Interviewer: The target is a bacterial steroid delta-isomerase: MTPAQIVRNWIDRFNASDIEGLAALYAPDAINHQVVTKPLKGRDEIKKLFEVEFGRAKMVCIPEKLHEAGDWAILEWRDPLGLQGCGFFEVKNDLIVFQRGYFDQLTFFRIQGIPVPEEYLKS

The starting design is a 63-residue minibinder: MTEQERLREFARRKIERYERDGSATDQELKSLYVIYERASSMQLPPDVLRMVRRTLRREFGYR

Structure prediction before any mutation:
Amino acid sequence: MTPAQIVRNWIDRFNASDIEGLAALYAPDAINHQVVTKPLKGRDEIKKLFEVEFGRAKMVCIPEKLHEAGDWAILEWRDPLGLQGCGFFEVKNDLIVFQRGYFDQLTFFRIQGIPVPEEYLKS
Amino acid sequence: MTEQERLREFARRKIERYERDGSATDQELKSLYVIYERASSMQLPPDVLRMVRRTLRREFGYR
Repeated sequence: MTPAQIVRNWIDRFNASDIEGLAALYAPDAINHQVVTKPLKGRDEIKKLFEVEFGRAKMVCIPEKLHEAGDWAILEWRDPLGLQGCGFFEVKNDLIVFQRGYFDQLTFFRIQGIPVPEEYLKS
Repeated sequence: MTEQERLREFARRKIERYERDGSATDQELKSLYVIYERASSMQLPPDVLRMVRRTLRREFGYR
């Protein structure tokens, strides 16, 4: 399977809230690094992240663009409330071995009801 | 009704219809559930309301 096909499976399982199927796409020692936090190391720690995210509230990933470069796929995504982000996925042997994520943390706080200083909201 | 209440109610009716007839993808249903839950649980900032309205118009037929 191509990296893009693996990431398509990731999107479908994420949107189906399929935690077991989503975790199965990761290598046992995979790294998931959302840059706003410390890297998560290992499939089990990555699975725990998804358990928290799906347990707190429904989450959806709407793909905007999916790019491929060698063993990598790059996903530009959004949510229906205006959050945008980008995910980088390195794939080996049909498993995600490394993932790095960037997203608009200010918008994330706003759609979660977390207070943000008003001067940052003015444009 | 406020704009947020109208958008929340539209999402609720769409969810009911889609669940009844099975016509939506997982992505579409979760998008409506996310909108409904946020519009039910907090007062949405005006810029977020604009994005929700845009999503509902472009993806779900909101007028």

Where do they meet?

Designer: The binder's second and third helices lie around the target's P80/L81 loop, reaching N15 and K58 on one side and R110 on the other. All structures and binding effects here are computed, and none is measured. Each trial edits the parent, meaning the best design so far.

Interviewer: In the binder, D26 rests against target N15 and A16, K30 hydrogen-bonds to target S17 and the F14 and M59 backbone, and T55 to the target's P80 backbone. Does D26I/K30Y/T55Y preserve, improve or reduce binding?

Designer: It greatly reduces predicted binding, and no reliable pose emerges. Bulky rings may be unable to reproduce those hydrogen bonds, though the edits can't be judged separately.

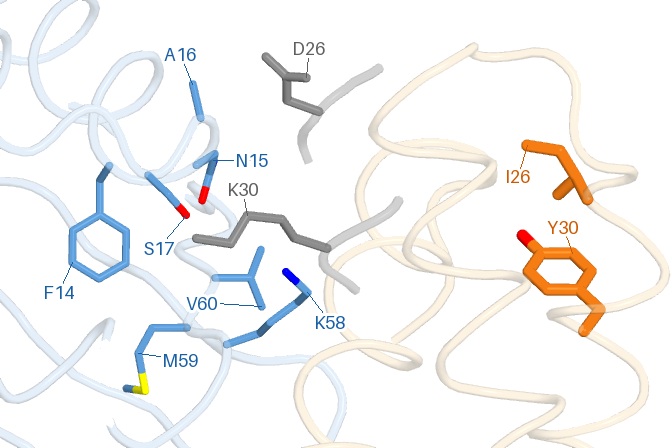
K30Y and D26I near target N15, S17 and M59, with old side chains gray, new ones orange and target residues blue. These views use one predicted model apiece and draw its polar contacts as dashes; some don't hold up in repeat predictions, and the text doesn't count them.

Interviewer: Binder I35, in the second helix, contacts target P80. Is I35N stronger or weaker than the parent?

Designer: Much weaker in the prediction, with no dependable placement. A polar amide is probably a poor substitute for isoleucine's fit against the nonpolar proline ring.

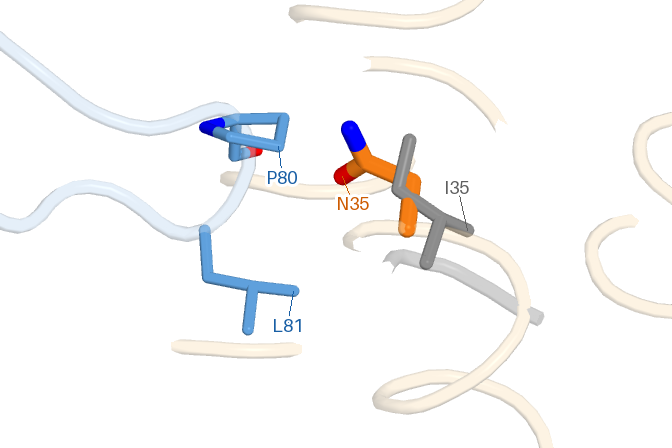
I35N beside target P80 and L81.

Interviewer: Binder D26 touches target N15 and A16, E37 touches target K58, and E59 forms a salt bridge with target R78. Is D26I/E37G/E59S likely to hurt?

Designer: Yes, predicted binding drops sharply and the pose is uncertain. Serine cannot keep the salt bridge and glycine may loosen the helix, but neither is tested alone.

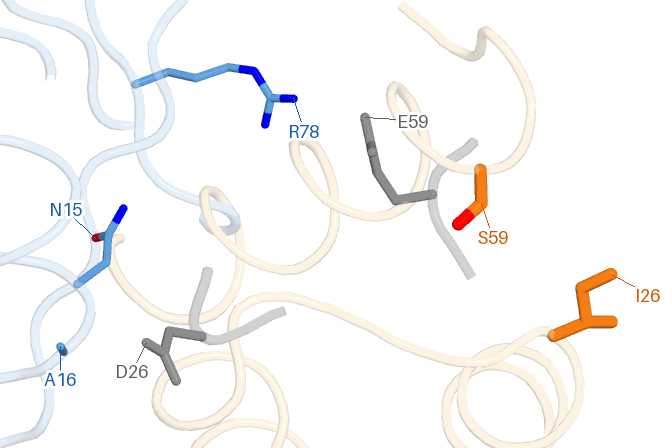
D26I and E59S with target N15, A16 and R78.

Interviewer: Binder Q27 meets target I62, M42 meets target G113, and R38 lies against target L81 while hydrogen-bonding to Q112 and the I111 backbone. Briefly: Q27I/R38D/M42Y and binding?

Designer: Severely impaired, as modelled, with no settled pose. Aspartate lacks arginine's reach and hydrogen-bond donors, which could be part of the cause.

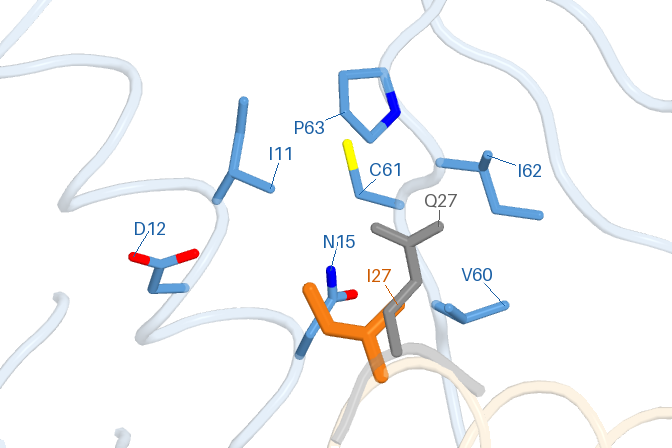
Q27I near target N15, V60 and I62.

Interviewer: Binder Q27, M42 and E59 still face target I62, G113 and R78, respectively. What happens to binding with Q27R/M42R/E59D?

Designer: Predicted binding improves, making this the parent. R27 lies against target N15 and V60, D59 keeps the R78 salt bridge, and R42 only grazes target residues 111 to 113. Binder E37 gains a salt bridge with target K58, and binder K30 trades its backbone hydrogen bond from target F14 to N15. The helices may sit more comfortably, but no single edit can take the credit.

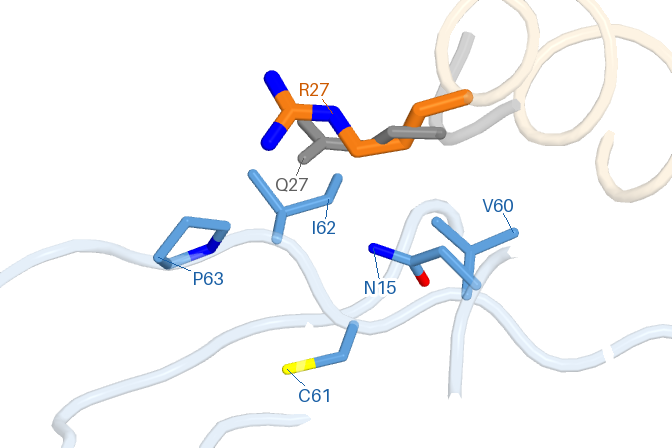
Q27R among target N15, V60 and I62.

Interviewer: Binder M51, in the third helix, touches target G82 and T107. Does M51K make a stronger or weaker binder?

Designer: Stronger, by prediction, and it carries forward. Lysine touches the same residues, so the contacts don't explain the gain. Perhaps its flexible stem packs like methionine while its charged tip suits the surrounding water.

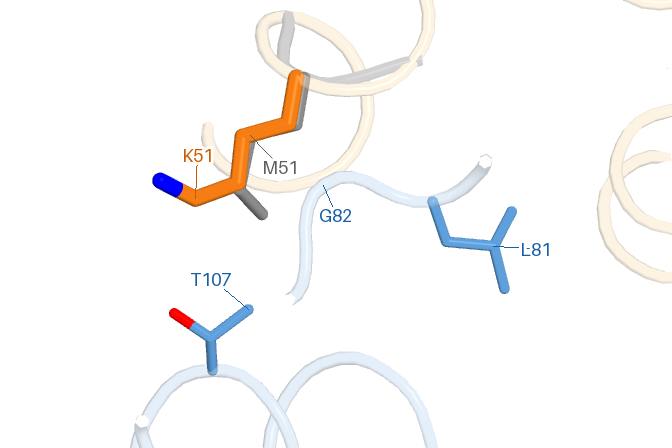
M51K near target G82 and T107.

Interviewer: Back to binder I35, against target P80. Would I35V hurt the interaction?

Designer: Yes, the expected loss is large, and the binder finds no clear position. Valine is nonpolar and only a carbon smaller, so I infer that the fit here is exacting.

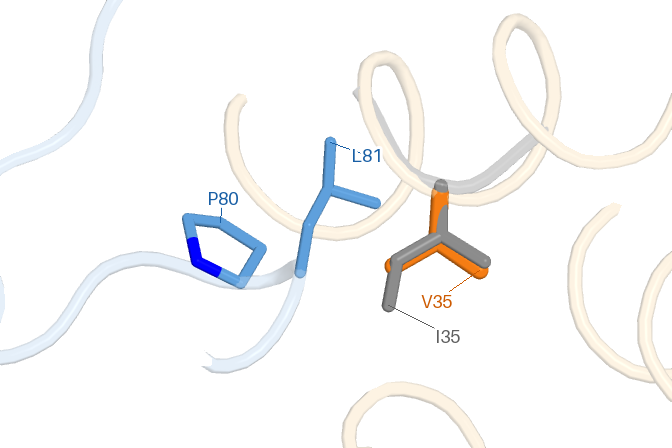
I35V next to target P80 and L81.

Interviewer: Binder V34 sits against target K58, P80 and L81. In short: V34W and binding?

Designer: Predicted to be far worse. Tryptophan keeps those neighbours and adds target A57, but binder R38 loses its hydrogen bond to target I111, and binder V48 and K51 lose touch with target R110 and T107. The large ring may lever the rest of the interface away.

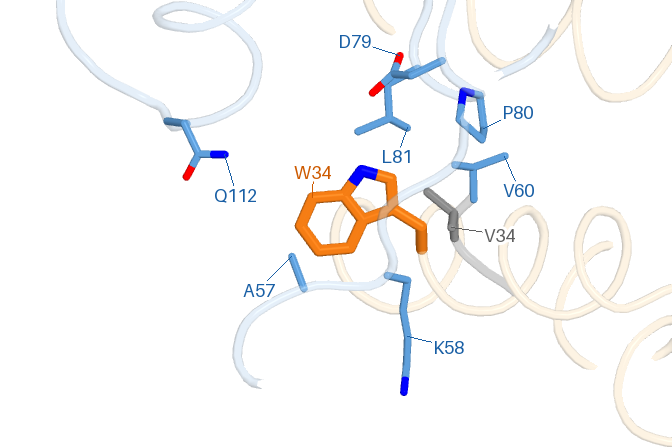
V34W with target A57, K58, P80 and L81.

Interviewer: Binder R38 hydrogen-bonds to the target's I111 backbone. Binder R58 pairs with target E64, close to the like-charged R78, which binder D59 pairs with. Is binding preserved, improved or reduced after R38N/R58F/D59H?

Designer: Heavily reduced in the model, with no trustworthy pose. Giving up the salt bridges probably outweighs any relief of repulsion, and the shorter N38 may contribute.

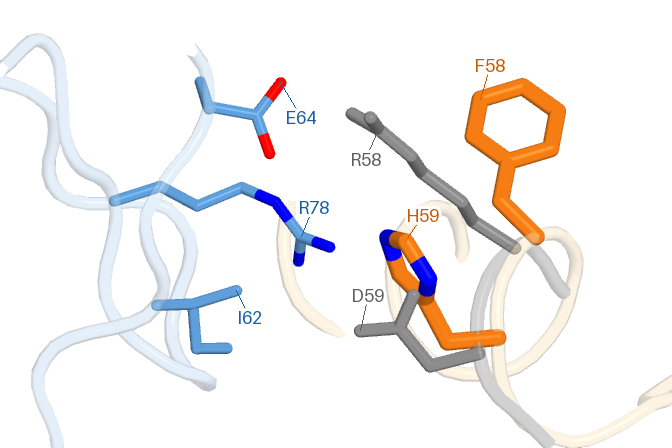
R58F and D59H near target E64 and R78.

Interviewer: Binder D47, in the third helix, forms a salt bridge with target R110. Is D47A stronger or weaker?

Designer: It's predicted to be far weaker, and its placement is unresolved. Alanine offers the arginine no countercharge, suggesting that this pair anchors that end of the interface.

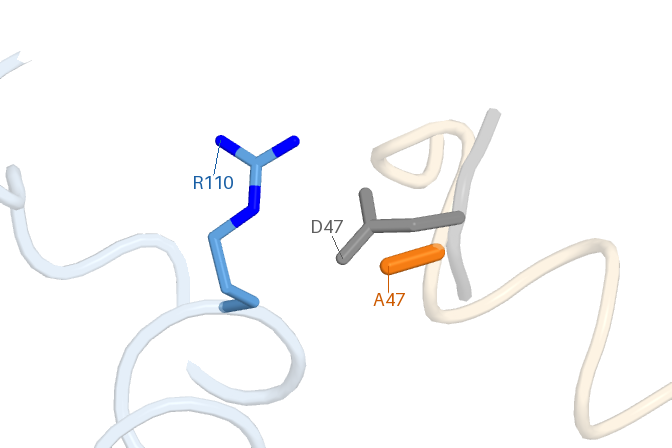
D47A opposite target R110.

Interviewer: Is I35L, at the binder's contact with target P80, likely to do harm?

Designer: Yes, considerable harm in the prediction, with no convincing pose. Leucine matches isoleucine's size but branches farther out. Taken with asparagine and valine, this suggests that shape matters as well as nonpolar character.

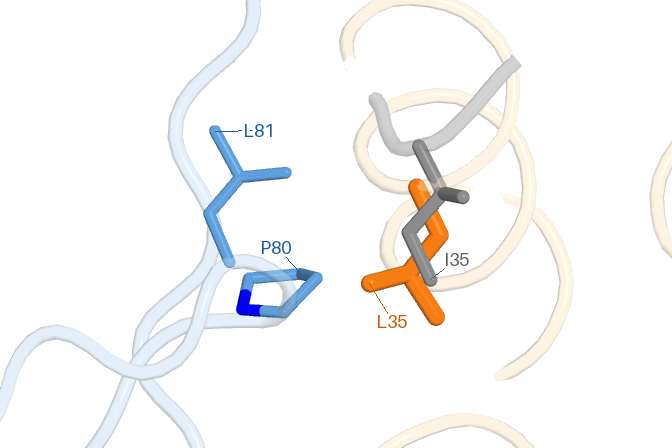
I35L alongside target P80 and L81.

Interviewer: Binder D59 has the salt bridge to target R78. Briefly: D59N and binding?

Designer: Computed binding falls steeply, and the pose becomes unreliable. Asparagine is nearly the same shape but neutral, so the negative charge is probably what counts.

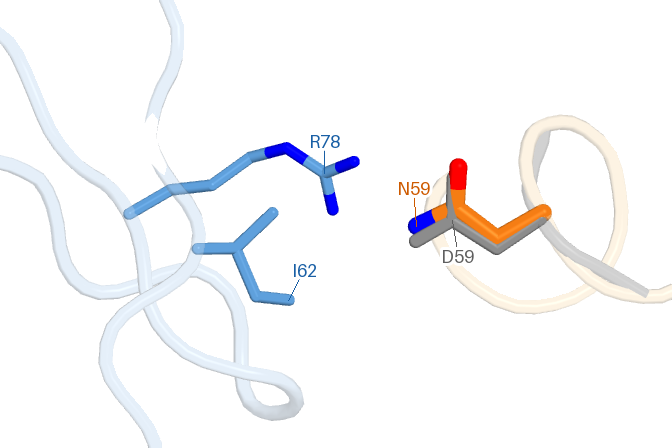
D59N near target I62 and R78.

Interviewer: Binder S31, in the second helix, touches target P80. Does S31Y preserve, improve or reduce binding?

Designer: It reduces predicted binding drastically, leaving no firm pose. There may be too little room for an aromatic ring where serine sits.

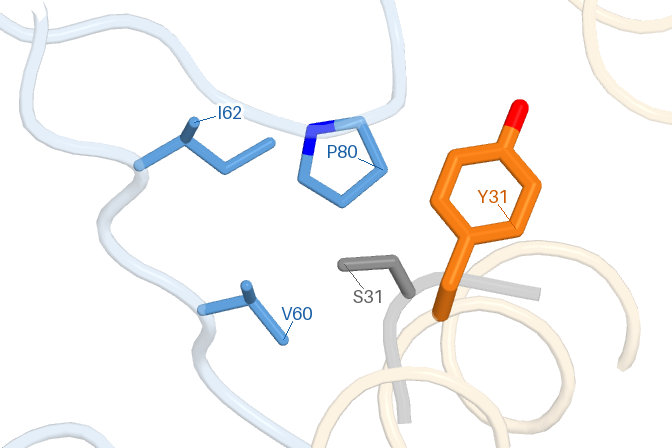
S31Y with target V60, I62 and P80.

Interviewer: Binder P45, in the loop before the third helix, leans on target R110. Stronger or weaker with P45D?

Designer: Much weaker, as predicted, and without a credible pose. An acid near arginine sounds attractive, but proline may supply both a packing surface and the rigidity that positions binder D47.

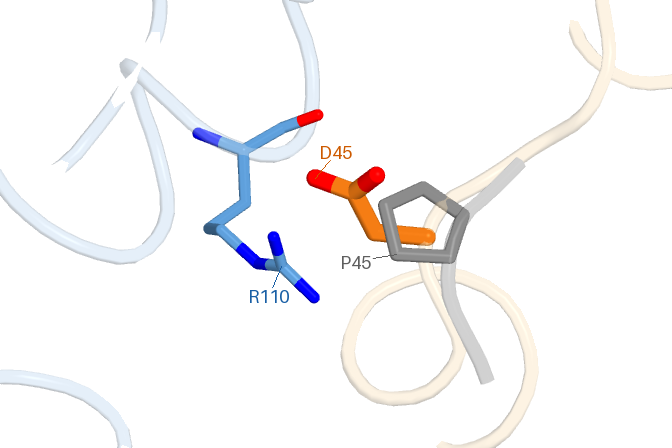
P45D beside target R110.

Interviewer: Binder R27 touches target N15 and V60. K30 hydrogen-bonds to target S17 and the N15 and M59 backbone, and R38 to the target's I111 backbone. Should R27D/K30L/R38N hurt?

Designer: Yes, the model predicts a major loss and cannot place the binder with confidence. Leucine's side chain can't donate hydrogen bonds and asparagine may fall short, though their shares are unknown.

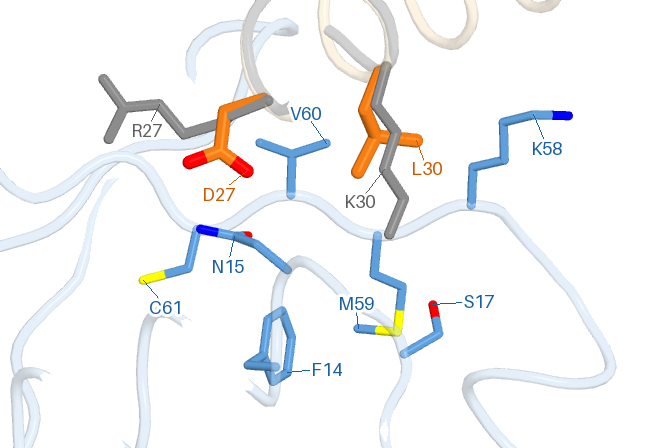
K30L and R27D near target N15, S17, M59 and V60.

Interviewer: Binder K51 contacts target G82 and T107. K51Y and binding?

Designer: Impaired, and by a large predicted margin. Tyrosine keeps G82 but leaves T107 for target P80 and L81. Binder V48 loses target R110 and I111, and binder E37 loses its salt bridge with target K58. A rigid ring seems to shift the binder where flexible methionine or lysine fits.

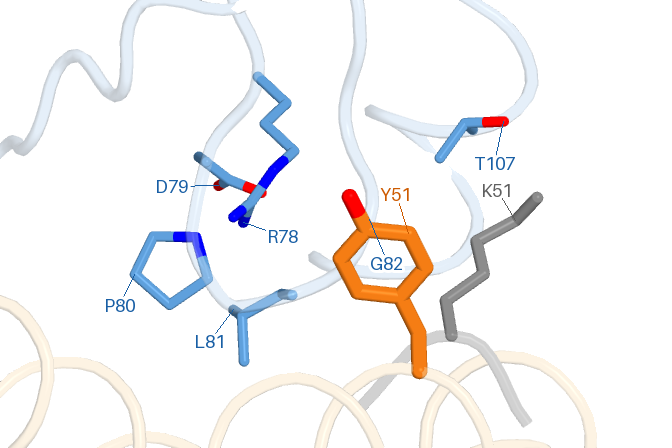
K51Y among target P80, L81, G82 and T107.

Interviewer: Binder R27 lies on target N15 and V60, K30 has its hydrogen bonds around target S17, and R42, in the current parent, hydrogen-bonds to the target's I111 backbone. How does binding fare with R27A/K30L/R42H?

Designer: It's greatly reduced in the prediction. A27 keeps only target N15, L30 only target K58, and H42 just brushes the target. Binder K51 gains a hydrogen bond to target T107, but that apparently cannot offset the ones lost.

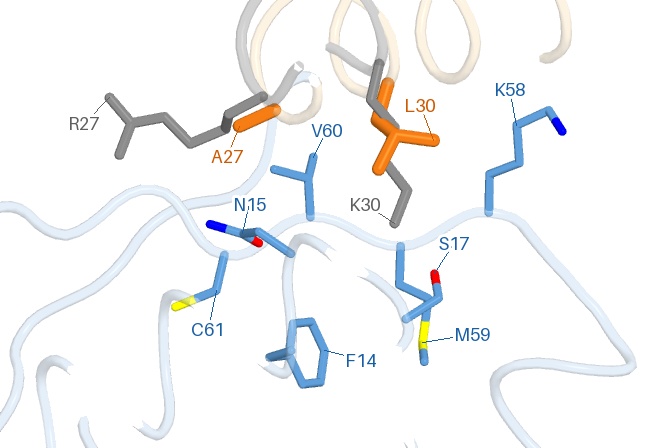
K30L and R27A with target N15, S17, K58 and V60.

Interviewer: Binder Y33 touches target K58, I35 touches target P80, and R42 bonds to the target's I111 backbone. Is Y33I/I35M/R42E stronger or weaker?

Designer: Far weaker, by prediction, with no well-defined pose. Glutamate cannot donate to a backbone carbonyl, and position 35 has already looked sensitive. Either could be responsible.

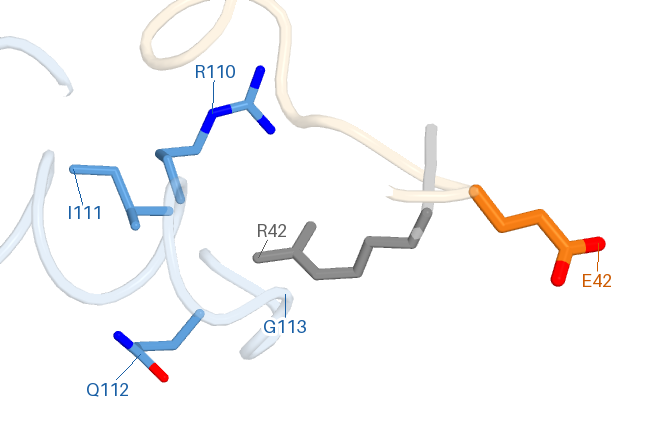
R42E near target R110, I111 and Q112.

Interviewer: Binder Q4 and E28 have no consistent target contact, while Y33 touches target K58. Is Q4N/E28D/Y33K likely to hurt?

Designer: No, it's predicted to help, and it becomes the parent. None of the new residues holds a steady contact. Elsewhere, binder E37 now packs against target K58, and binder R42 adds a hydrogen bond to the target's R110 backbone. Any benefit looks indirect, and I can't assign it to one edit.

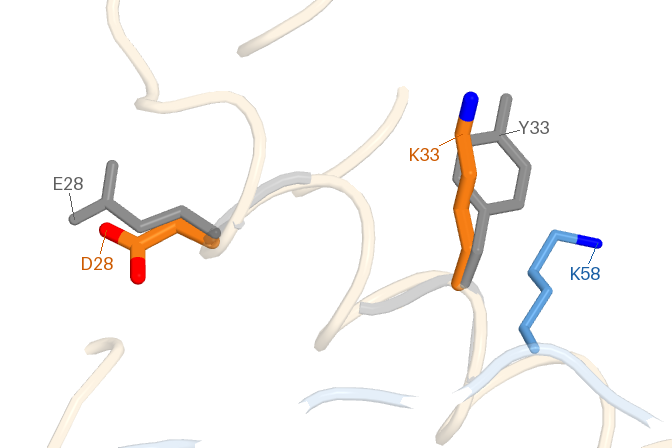
Y33K and E28D, shown with target K58.

Interviewer: Which design is best overall?

Designer: The one carrying Q4N/Q27R/E28D/Y33K/M42R/M51K/E59D, with a confidently modelled interface and far better predicted binding than the start: MTENERLREFARRKIERYERDGSATDRDLKSLKVIYERASSRQLPPDVLRKVRRTLRRDFGYR

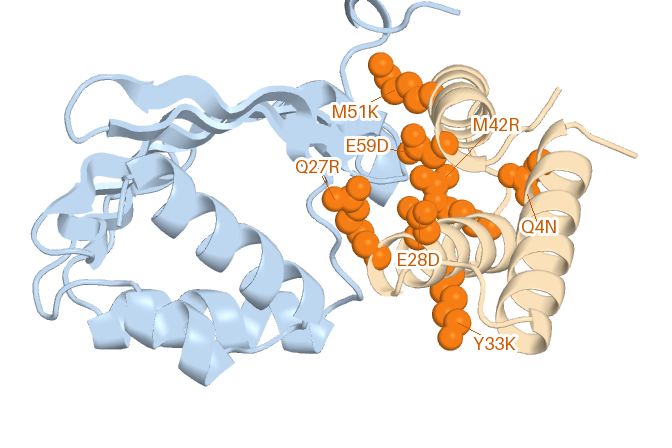
The final complex, with the target pale blue, the binder pale orange and side chains that differ from the start as orange spheres.

Interviewer: What does this target want from a binder?

Designer: The predictions favor a close fit around target P80 and L81, with a small serine at binder position 31, valine at 34 and specifically isoleucine at 35. Binder V48, V52 and T55 complete that surface.

Around it, they favor acids at binder positions 47 and 59, facing target R110 and R78, with proline at 45 and a flexible lysine at 51. Binder E37 and R58 pair with target K58 and E64, and the long side chains of binder K30, R38 and R42 hydrogen-bond to the target's backbone. The case for those residues is less direct, because they change only alongside other edits.

The predictions argue against bulky aromatics at binder positions 31, 34 and 51, against neutralizing 47 or 59, and against even conservative swaps at 35.